The target is a START domain-containing protein from Aphanomyces astaci, and the sequence shown may be just one domain of it: MFTSPQLSIEEQEMLVLVATNAFRNFIESTRLIGPKGALFKSASNTSINLAHASLFHGSTIVKGCTVGDVSAYHLTAMTSTESYCRVNQCIDTKLLYTLEVPTPDHPHHYLALRWFAMASTVPMVKPRDFVVLEYLDSFHDAHGRTGWARCIHSIEHRSAPSLLESHGYVRGNIQNSGIVVYHDDVDSISRANIMLLCDKKTSMASKLFVKSMIQGMFRHFDTLNERIQVYRHSMRLSQRSSTGSGVNRSPRSPSSHLVLRSSFASTVEPAFQLYD

The binding site combines a helical surface with a proline-rich loop. The starting design is a helical minibinder of 66 residues: MNRETVREFIEIFERRFRELWERFAEAGERGDVAEQRRVYRRMQRLTRPFNRLKKAVRELEEWERQ

Predicted starting complex, target first:
């Protein structure tokens, strides 16, 4: 399976440098969205073809959330396989190394080397796996934008060799990709964005996998607001349920209320379109 | 205020925050969402006083260089 040999200090510093550069490049690429960016003139999902890669963009409405809410939801994902796969829509994951954890200076920051697998929804096309530097943080860039982002960037690493023969996973590659939210005012947000940079593929199987993966990731992303709201409210319901070990507090407690979702707006935009 | 003493307070905040993160991760591993949320709130409450302390240190160091 996977082995996680001890990293030298020099290798750890190199991984941190690569991940930091990928995060900065991701944030810079998000200048294409928002009022001044070229992708902003599309209110829906778009894609841009480059010489060796394709850039896909999607966006969704996120209401009643702060950067802290978005950060907490995604940091929770880092603490178990089940939560990671639910939040990030994968079928399996392994934490290979934890490189950086939140500090008082950077309370939203997390950096790890992680493996994850994604199912194929295309018949006769093998599932793919990825080895990524995963970088979460808030940011303040040189152009006056502030927000929060999660960036993933594929690398090759000896701790996660090919699983093609043992598990049938084809190793994928995704670069400087992820989710970004910007502050609207003090600490509030109104929209989340996903940007995915994928190398162009030559085989039909790989092209079909990427297309299916992108569509699936956008559909999952379109539900982000609902998932964060459920997360925020599930703590109250779970807490009340767990305290009533079947006896005194569940059915008779004055606090036994269902949380209604009737006020959630459905403003999800179409999944994607090609953009020349 | 003694710079060495302020530096010690900074280290105490950093150690406390790391301890809270470890509790957050452990709670996540066992599925204890209520503990995880409680610990996260405590982590967030530490950031404002820490940032004030760090700002005070920067202002003192800048003043002393003049």
């Amino acid at each position: 399976m996977f082995t996680s040999p001890q990293l030298s200090i020099e290798e750890q510093e190199m991984l941190v440098l690569v991940a930091t550069n990928a995060f900065r490049n991701f944030i810079e690429s998000t200048r294409l969205i928002g009022p001044k960016g070229a992708l902003f003139k599309s209110a829906s999902n778009t894609s841009i073809n480059l010489a060796h890669a394709s850039l896909f963009h999607g966006s969704t409405i996120v209401k009643g959330c702060t950067v802290g809410d978005v950060s907490a939801y995604h940091l929770t994902a880092m603490t178990s396989t089940e939560s990671y796969c639910r939040v990030n829509q994968c079928i399996d994951t392994k934490l290979l190394y934890t490189l950086e954890v939140p500090t008082p200076d950077h309370p939203h920051h997390y950096l790890a080397l992680r493996w994850f697998a994604m199912a194929s929804t295309v018949p006769m096309v093998k599932p793919r796996d990825f080895v990524v530097l995963e970088y979460l943080d808030s940011f303040h860039d040189a152009h006056g934008r502030t927000g929060w982002a999660r960036c993933i960037h594929s690398i090759e690493h000896r701790s996660a060799p090919s699983l093609l023969e043992s598990h049938g996973y084809v190793r994928g590659n995704i670069q400087n990709s992820g989710i970004v939210v910007y502050h609207d005012d003090v600490d509030s947000i109104s929209r989340a964005n996903i940007m995915l940079l994928c190398d162009k593929k030559t085989s039909m199987a790989s092209k079909l996998f990427v297309k299916s993966m992108i569509q699936g990731m956008f559909r999952h992303f379109d539900t982000l607001n609902e998932r964060i709201q459920v997360y925020r409210h599930s703590m109250r319901l779970s807490q009340r349920s767990s305290t009533g070990s079947g006896v005194n507090r569940s059915p008779r407690s004055p606090s036994s209320h269902l949380v209604l979702r009737s006020s959630f707006a459905s403003t999800v935009e179409p999944a994607f379109q090609l953009y020349d | 205020m003694n710079r060495e003493t302020v530096r010690e307070f900074i280290e105490i905040f950093e150690r406390r925050f790391r301890e809270l993160w470890e509790r957050f991760a452990e709670a996540g591993e066992r599925g204890d969402v209520a503990e995880q949320r409680r610990v996260y709130r405590r982590m967030q409450r530490l950031t404002r006083p820490f940032n004030r302390l760090k700002k005070a240190v920067r202002e003192l160091e800048e003043w002393e260089r003049q």

Residues named here with numbers up to 66 are the binder's, and all higher numbers are the target's. The site takes in the stretch from Ala72 to Thr79, the loop from Val101 to Pro107, and a helix around Met235. Each candidate is made from, and compared with, the best design so far, called the template. All structures and changes in binding are computed predictions, not measurements.

Arg37, on the binder's second helix, touches Met235 and hydrogen-bonds to the backbone of Arg232. Is Arg37→Phe a better binder, a worse one, or equivalent?

A better binder, by prediction, and it becomes the template. The binder shifts, and the new ring lies against Tyr231, Ser234, Met235 and Ser238. This face of the target helix probably suits a broad nonpolar ring better than a flexible, charged chain.

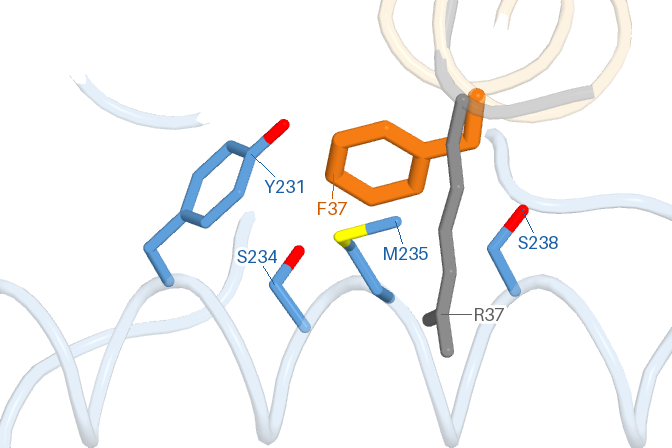
Arg37→Phe, with the old binder laid onto the new pose, shows the old side chain in gray, the new one in orange, and target residues Tyr231, Ser234, Met235 and Ser238 in blue. Throughout, dashed lines are the polar contacts of just the one model drawn; a bond that most other predictions lack is treated as absent in the text.

Phe50, farther along the second helix, rests against Pro104 and Asp105. Should I prioritize Phe50→Leu when choosing which binders to make?

There is no particular reason to, as predicted binding is about the same, and the template stays. Leucine keeps Pro104 but loses Asp105, while contacts elsewhere rearrange. A smaller nonpolar group seems sufficient beside the proline.

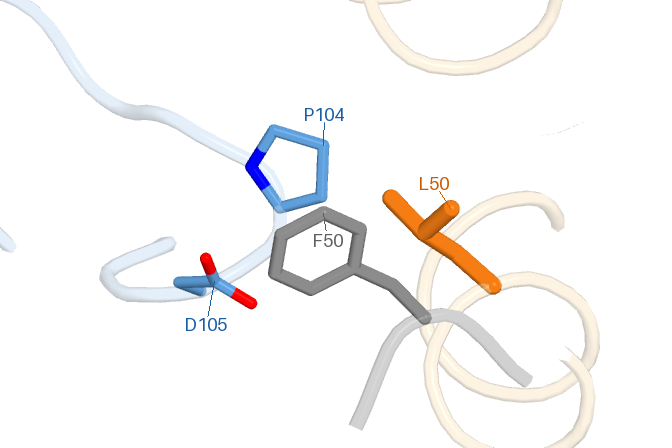
Phe50→Leu is shown with target residues Pro104 and Asp105.

Phe37 covers the patch around Met235, while Asn51, on the same binder helix, only grazes Pro104 and Asp105. Does Phe37→Leu with Asn51→Leu compromise binding relative to the template?

Yes, the pair is predicted to weaken it and is dropped. Leu37 holds Tyr231 and Met235 but loses Ser234 and Ser238, and Leu51 remains peripheral. Reduced coverage at position 37 is a plausible cause, though the two effects cannot be separated.

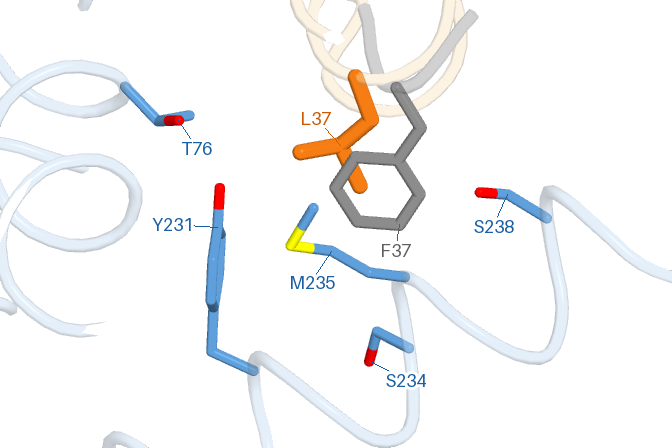
Phe37→Leu is shown with target residues Tyr231, Ser234, Met235 and Ser238.

Thr47, on the second helix, sits against Pro107. Is Thr47→Val better, worse, or equivalent?

Better in the prediction, so this candidate is the new template. Valine meets the same proline from a shifted pose. It resembles threonine in shape but has a methyl in place of the hydroxyl, which likely suits the nonpolar proline ring.

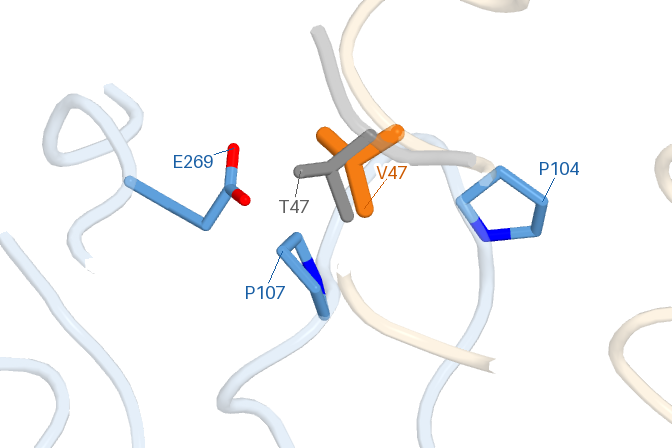
Thr47→Val is shown with target residues Pro104, Pro107 and Glu269.

Gln36, on the second helix, lies against Thr76 and hydrogen-bonds to its backbone and to Thr79. Does Gln36→Arg deserve priority?

No, predicted binding falls, and glutamine stays. Arginine keeps the backbone bond and adds one to Ser83, but gives up the Thr79 bond and the close fit against Thr76. The shorter, neutral amide may fit better between these threonines.

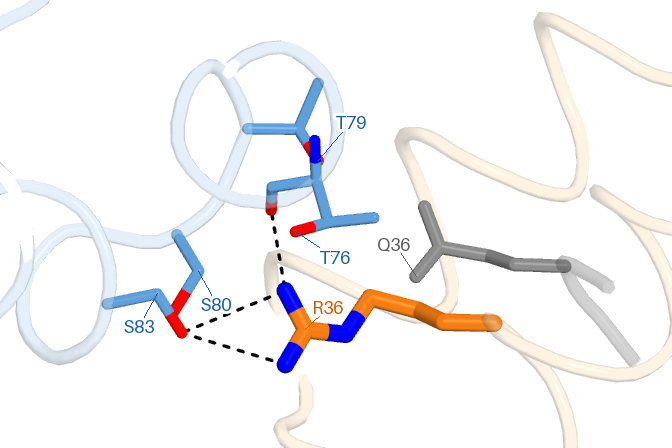
Gln36→Arg is shown with target residues Thr76, Thr79, Ser80 and Ser83.

Ala34, early in the second helix, hardly reaches Ser238. Does Ala34→Arg compromise binding?

No, it roughly matches the template in predicted binding, and it is not kept. Arginine forms a hydrogen bond to Ser241. At the edge of the site, such a bond may do little more than replace one with water.

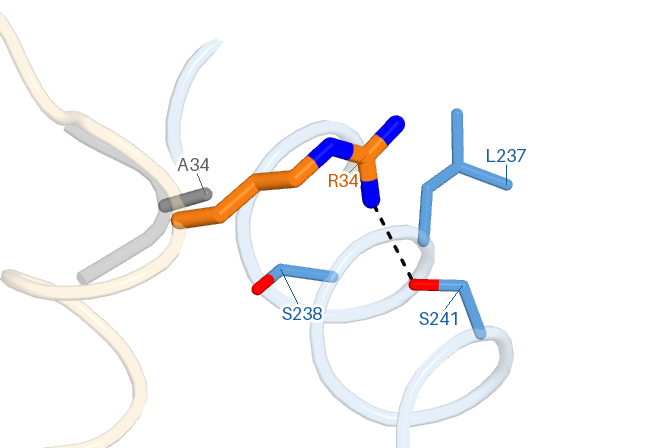
Ala34→Arg is shown with target residues Leu237, Ser238 and Ser241, the old binder overlaid on the new pose.

On the second helix, Val33 brushes Thr76 and Met235, and Phe50 rests on Pro104 and Asp105. Does Val33→Met with Phe50→Tyr give a better, worse, or equivalent binder?

A better one is predicted, and both mutations enter the template. Met33 reaches Tyr231, and Tyr50 keeps the ring's contacts while adding a hydrogen bond to Asp105. As the pose shifts, the binder's Glu14 leaves Pro104. The longer nonpolar chain and the new hydroxyl could each help, but neither can be credited alone.

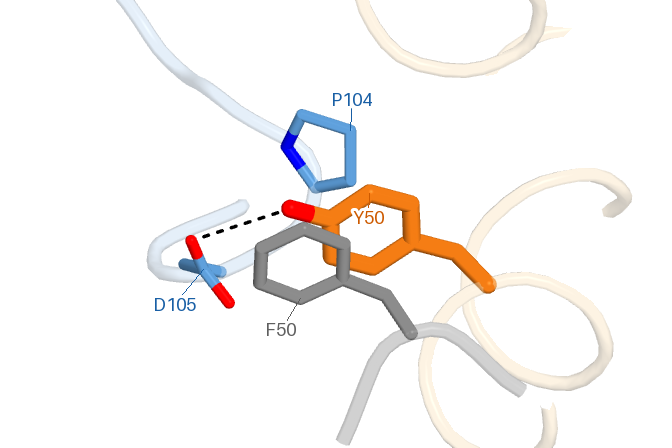
Phe50→Tyr is shown with target residues Pro104 and Asp105.

Phe17, on the first helix, lies along Pro102, Thr103 and Pro104. Should I prioritize Phe17→Tyr?

Not especially: expected binding is essentially unchanged, and the template stands. Tyrosine touches the same residues, suggesting that the ring matters and the hydroxyl adds little. Elsewhere, Thr79 trades its contacts with the binder's Ala25 for ones with Phe24 and Gln36, and Gln36 releases the Thr76 backbone.

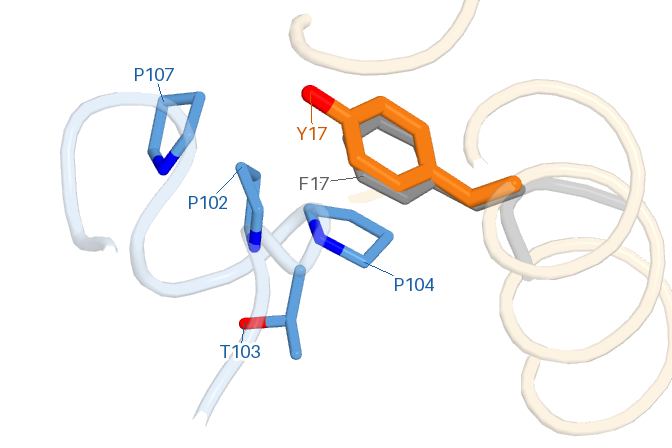
Phe17→Tyr is shown with target residues Pro102, Thr103, Pro104 and Pro107.

Ala25, also on the first helix, touches Thr79 and hydrogen-bonds to it through its own backbone. Does Ala25→Val, combined with Phe17→Tyr at the proline-rich loop, compromise binding?

No, the candidate is predicted to be about level with the template, which stays. Tyr17 keeps the loop contacts, while Val25 loses the hydrogen bond and only skims Thr79. Phe24 and Gln36 engage that threonine instead, which may compensate.

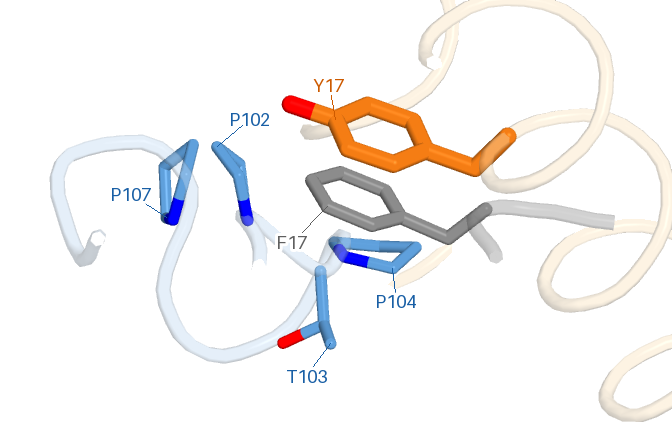
Phe17→Tyr appears beside target residues Pro102, Thr103, Pro104 and Pro107.

Glu22, on the first helix, has no lasting contact with the target. Is Glu22→Val better, worse, or equivalent?

Equivalent, as computed, so glutamate stays. Valine finds no consistent partner either, which probably explains why removing the charge matters so little.

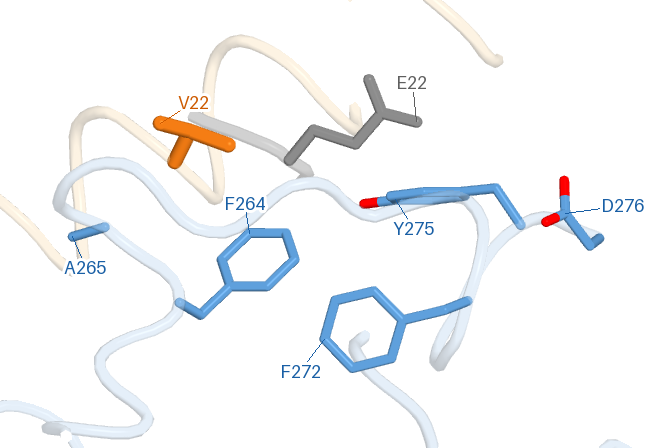
Glu22→Val is shown with target residues Phe264, Ala265, Phe272, Tyr275 and Asp276.

Glu29, late in the first helix, shares a backbone-to-backbone hydrogen bond with Thr79. Is Glu29→Gln worth prioritizing?

Not particularly, since modelled binding holds steady, and it is not adopted. The bond survives while neighboring contacts rearrange, presumably because a main-chain interaction does not need the side chain's charge.

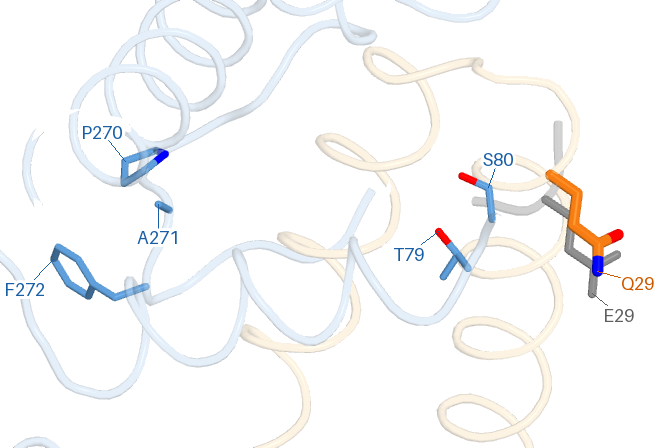
Glu29→Gln is shown with target residues Thr79, Ser80, Pro270, Ala271 and Phe272.

Ala34 still makes only glancing contact with Ser238. Does Ala34→Val compromise binding?

No, predicted binding is comparable, and the template keeps alanine. Valine settles against Ser238, but Phe37 leaves Ser234 and Ser238 and picks up Gln239. Gains and losses may cancel, even with added contacts from Gln36 and Tyr40.

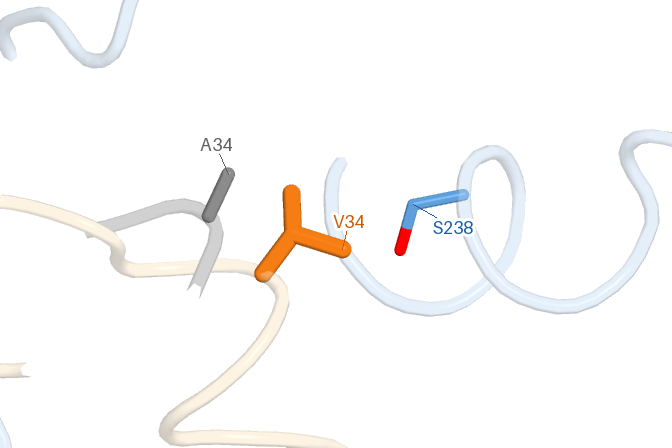
Ala34→Val is shown with target residue Ser238.

The ring of Phe17 spans Pro102, Thr103 and Pro104. Is Phe17→Gln a better binder, a worse one, or equivalent?

A worse binder, by prediction, and it is set aside. Glutamine keeps Thr103 and Pro104 but loses Pro102, which the binder's Met43 now touches. Since tyrosine is tolerated, the likely cost is the missing aromatic face, a good partner for proline rings.

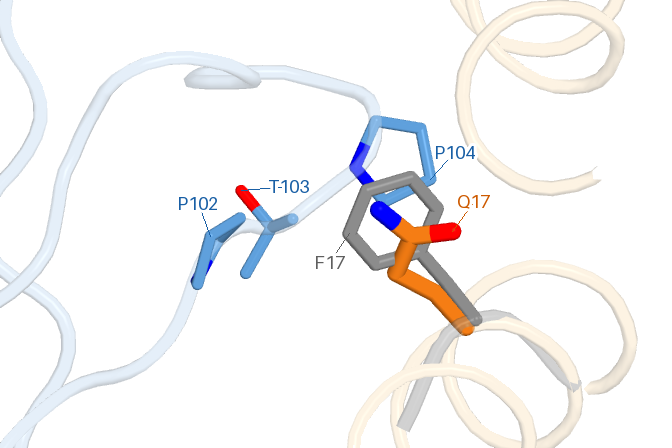
Phe17→Gln is shown with target residues Pro102, Thr103 and Pro104, the old binder overlaid on the new pose.

Phe17 lies along that loop, whereas Asn51 just grazes Pro104. Should I prioritize Phe17→Tyr with Asn51→Ser?

There is no clear reason to, with computed binding about the same, and neither mutation is kept. Tyr17 preserves the ring contacts, and Ser51 has no stable partner. The light contact at position 51 appears dispensable.

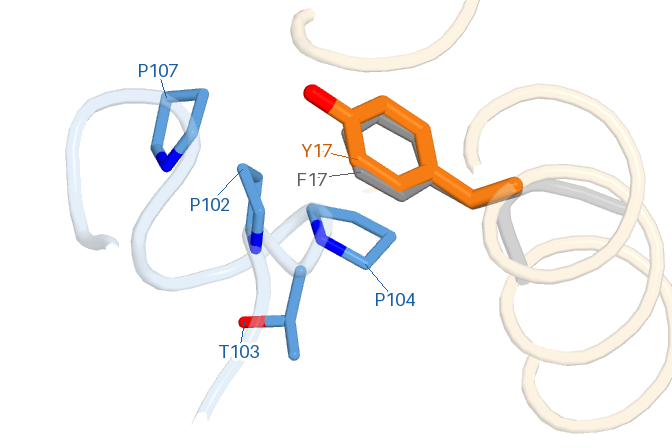
Phe17→Tyr is drawn with target residues Pro102, Thr103, Pro104 and Pro107.

With Phe17 against the loop and Glu29 bonded to the Thr79 backbone, does combining Phe17→Tyr and Glu29→Gln compromise binding?

No, the pair is expected to roughly match the template, which is retained. Both positions keep their contacts. Each mutation is about neutral alone, and they show no sign of cooperating.

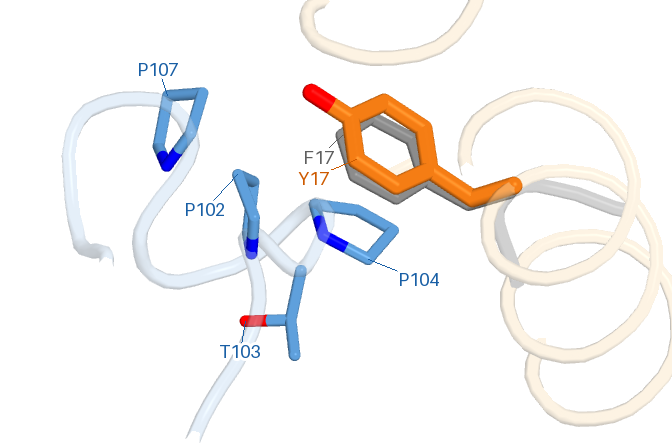
Phe17→Tyr is seen alongside target residues Pro102, Thr103, Pro104 and Pro107.

Phe24, on the first helix, nestles against Leu75 and Thr76, and Arg41, on the second, leans on Gln239. Is Phe24→Tyr with Arg41→Gln better, worse, or equivalent?

Far worse in the prediction, and it is discarded. The binder can no longer be placed reliably on the target, so there are no contacts to explain the result. A hydroxyl buried near Leu75 could be costly, as could losing arginine's reach, but either mutation or both may be responsible.

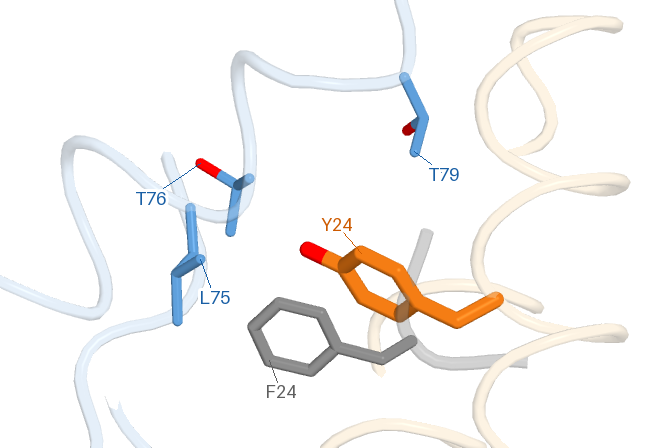
Phe24→Tyr is shown with target residues Leu75, Thr76 and Thr79.

Which design is best overall?

It carries Val33→Met, Arg37→Phe, Thr47→Val and Phe50→Tyr, has a confidently modelled interface, and is predicted to bind far better than the start: MNRETVREFIEIFERRFRELWERFAEAGERGDMAEQFRVYRRMQRLVRPYNRLKKAVRELEEWERQ

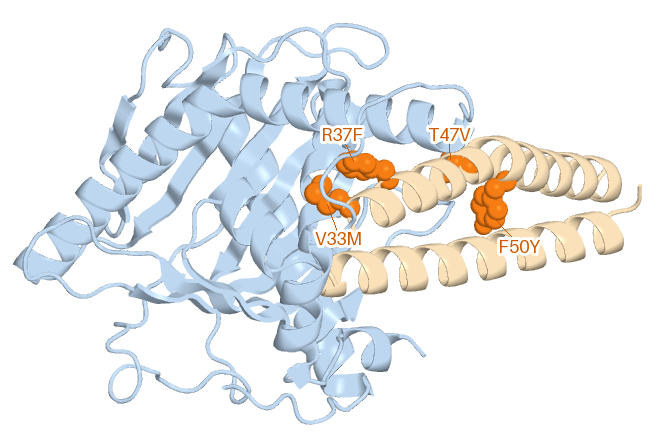
The whole final complex has the target in pale blue, the binder in pale orange, and the side chains that differ from the start as orange spheres.

What does this target want from a binder?

At the proline-rich loop, the predictions favor aromatic and nonpolar side chains: phenylalanine or tyrosine at binder position 17, and valine over threonine at 47. Trp21 also lies against Val101, Pro102 and Tyr110, and Lys54 forms a salt bridge with Asp105, though neither is varied. Along the helix from Tyr231 to Ser238, the predictions favor a broad ring at 37. Methionine at 33 and a hydrogen-bonding tyrosine at 50 are favored as a pair. Around Thr76 and Thr79, glutamine is preferred to arginine at 36, while Ala25 and Glu29 supply backbone hydrogen bonds and Tyr40 covers Ala72.

The predictions argue against glutamine at 17, arginine at 36 or 37, leucines at 37 and 51 together, and above all Phe24→Tyr combined with Arg41→Gln. The mutations tried at 22, 25, 29 and 34 bring little predicted change, even when they add a contact.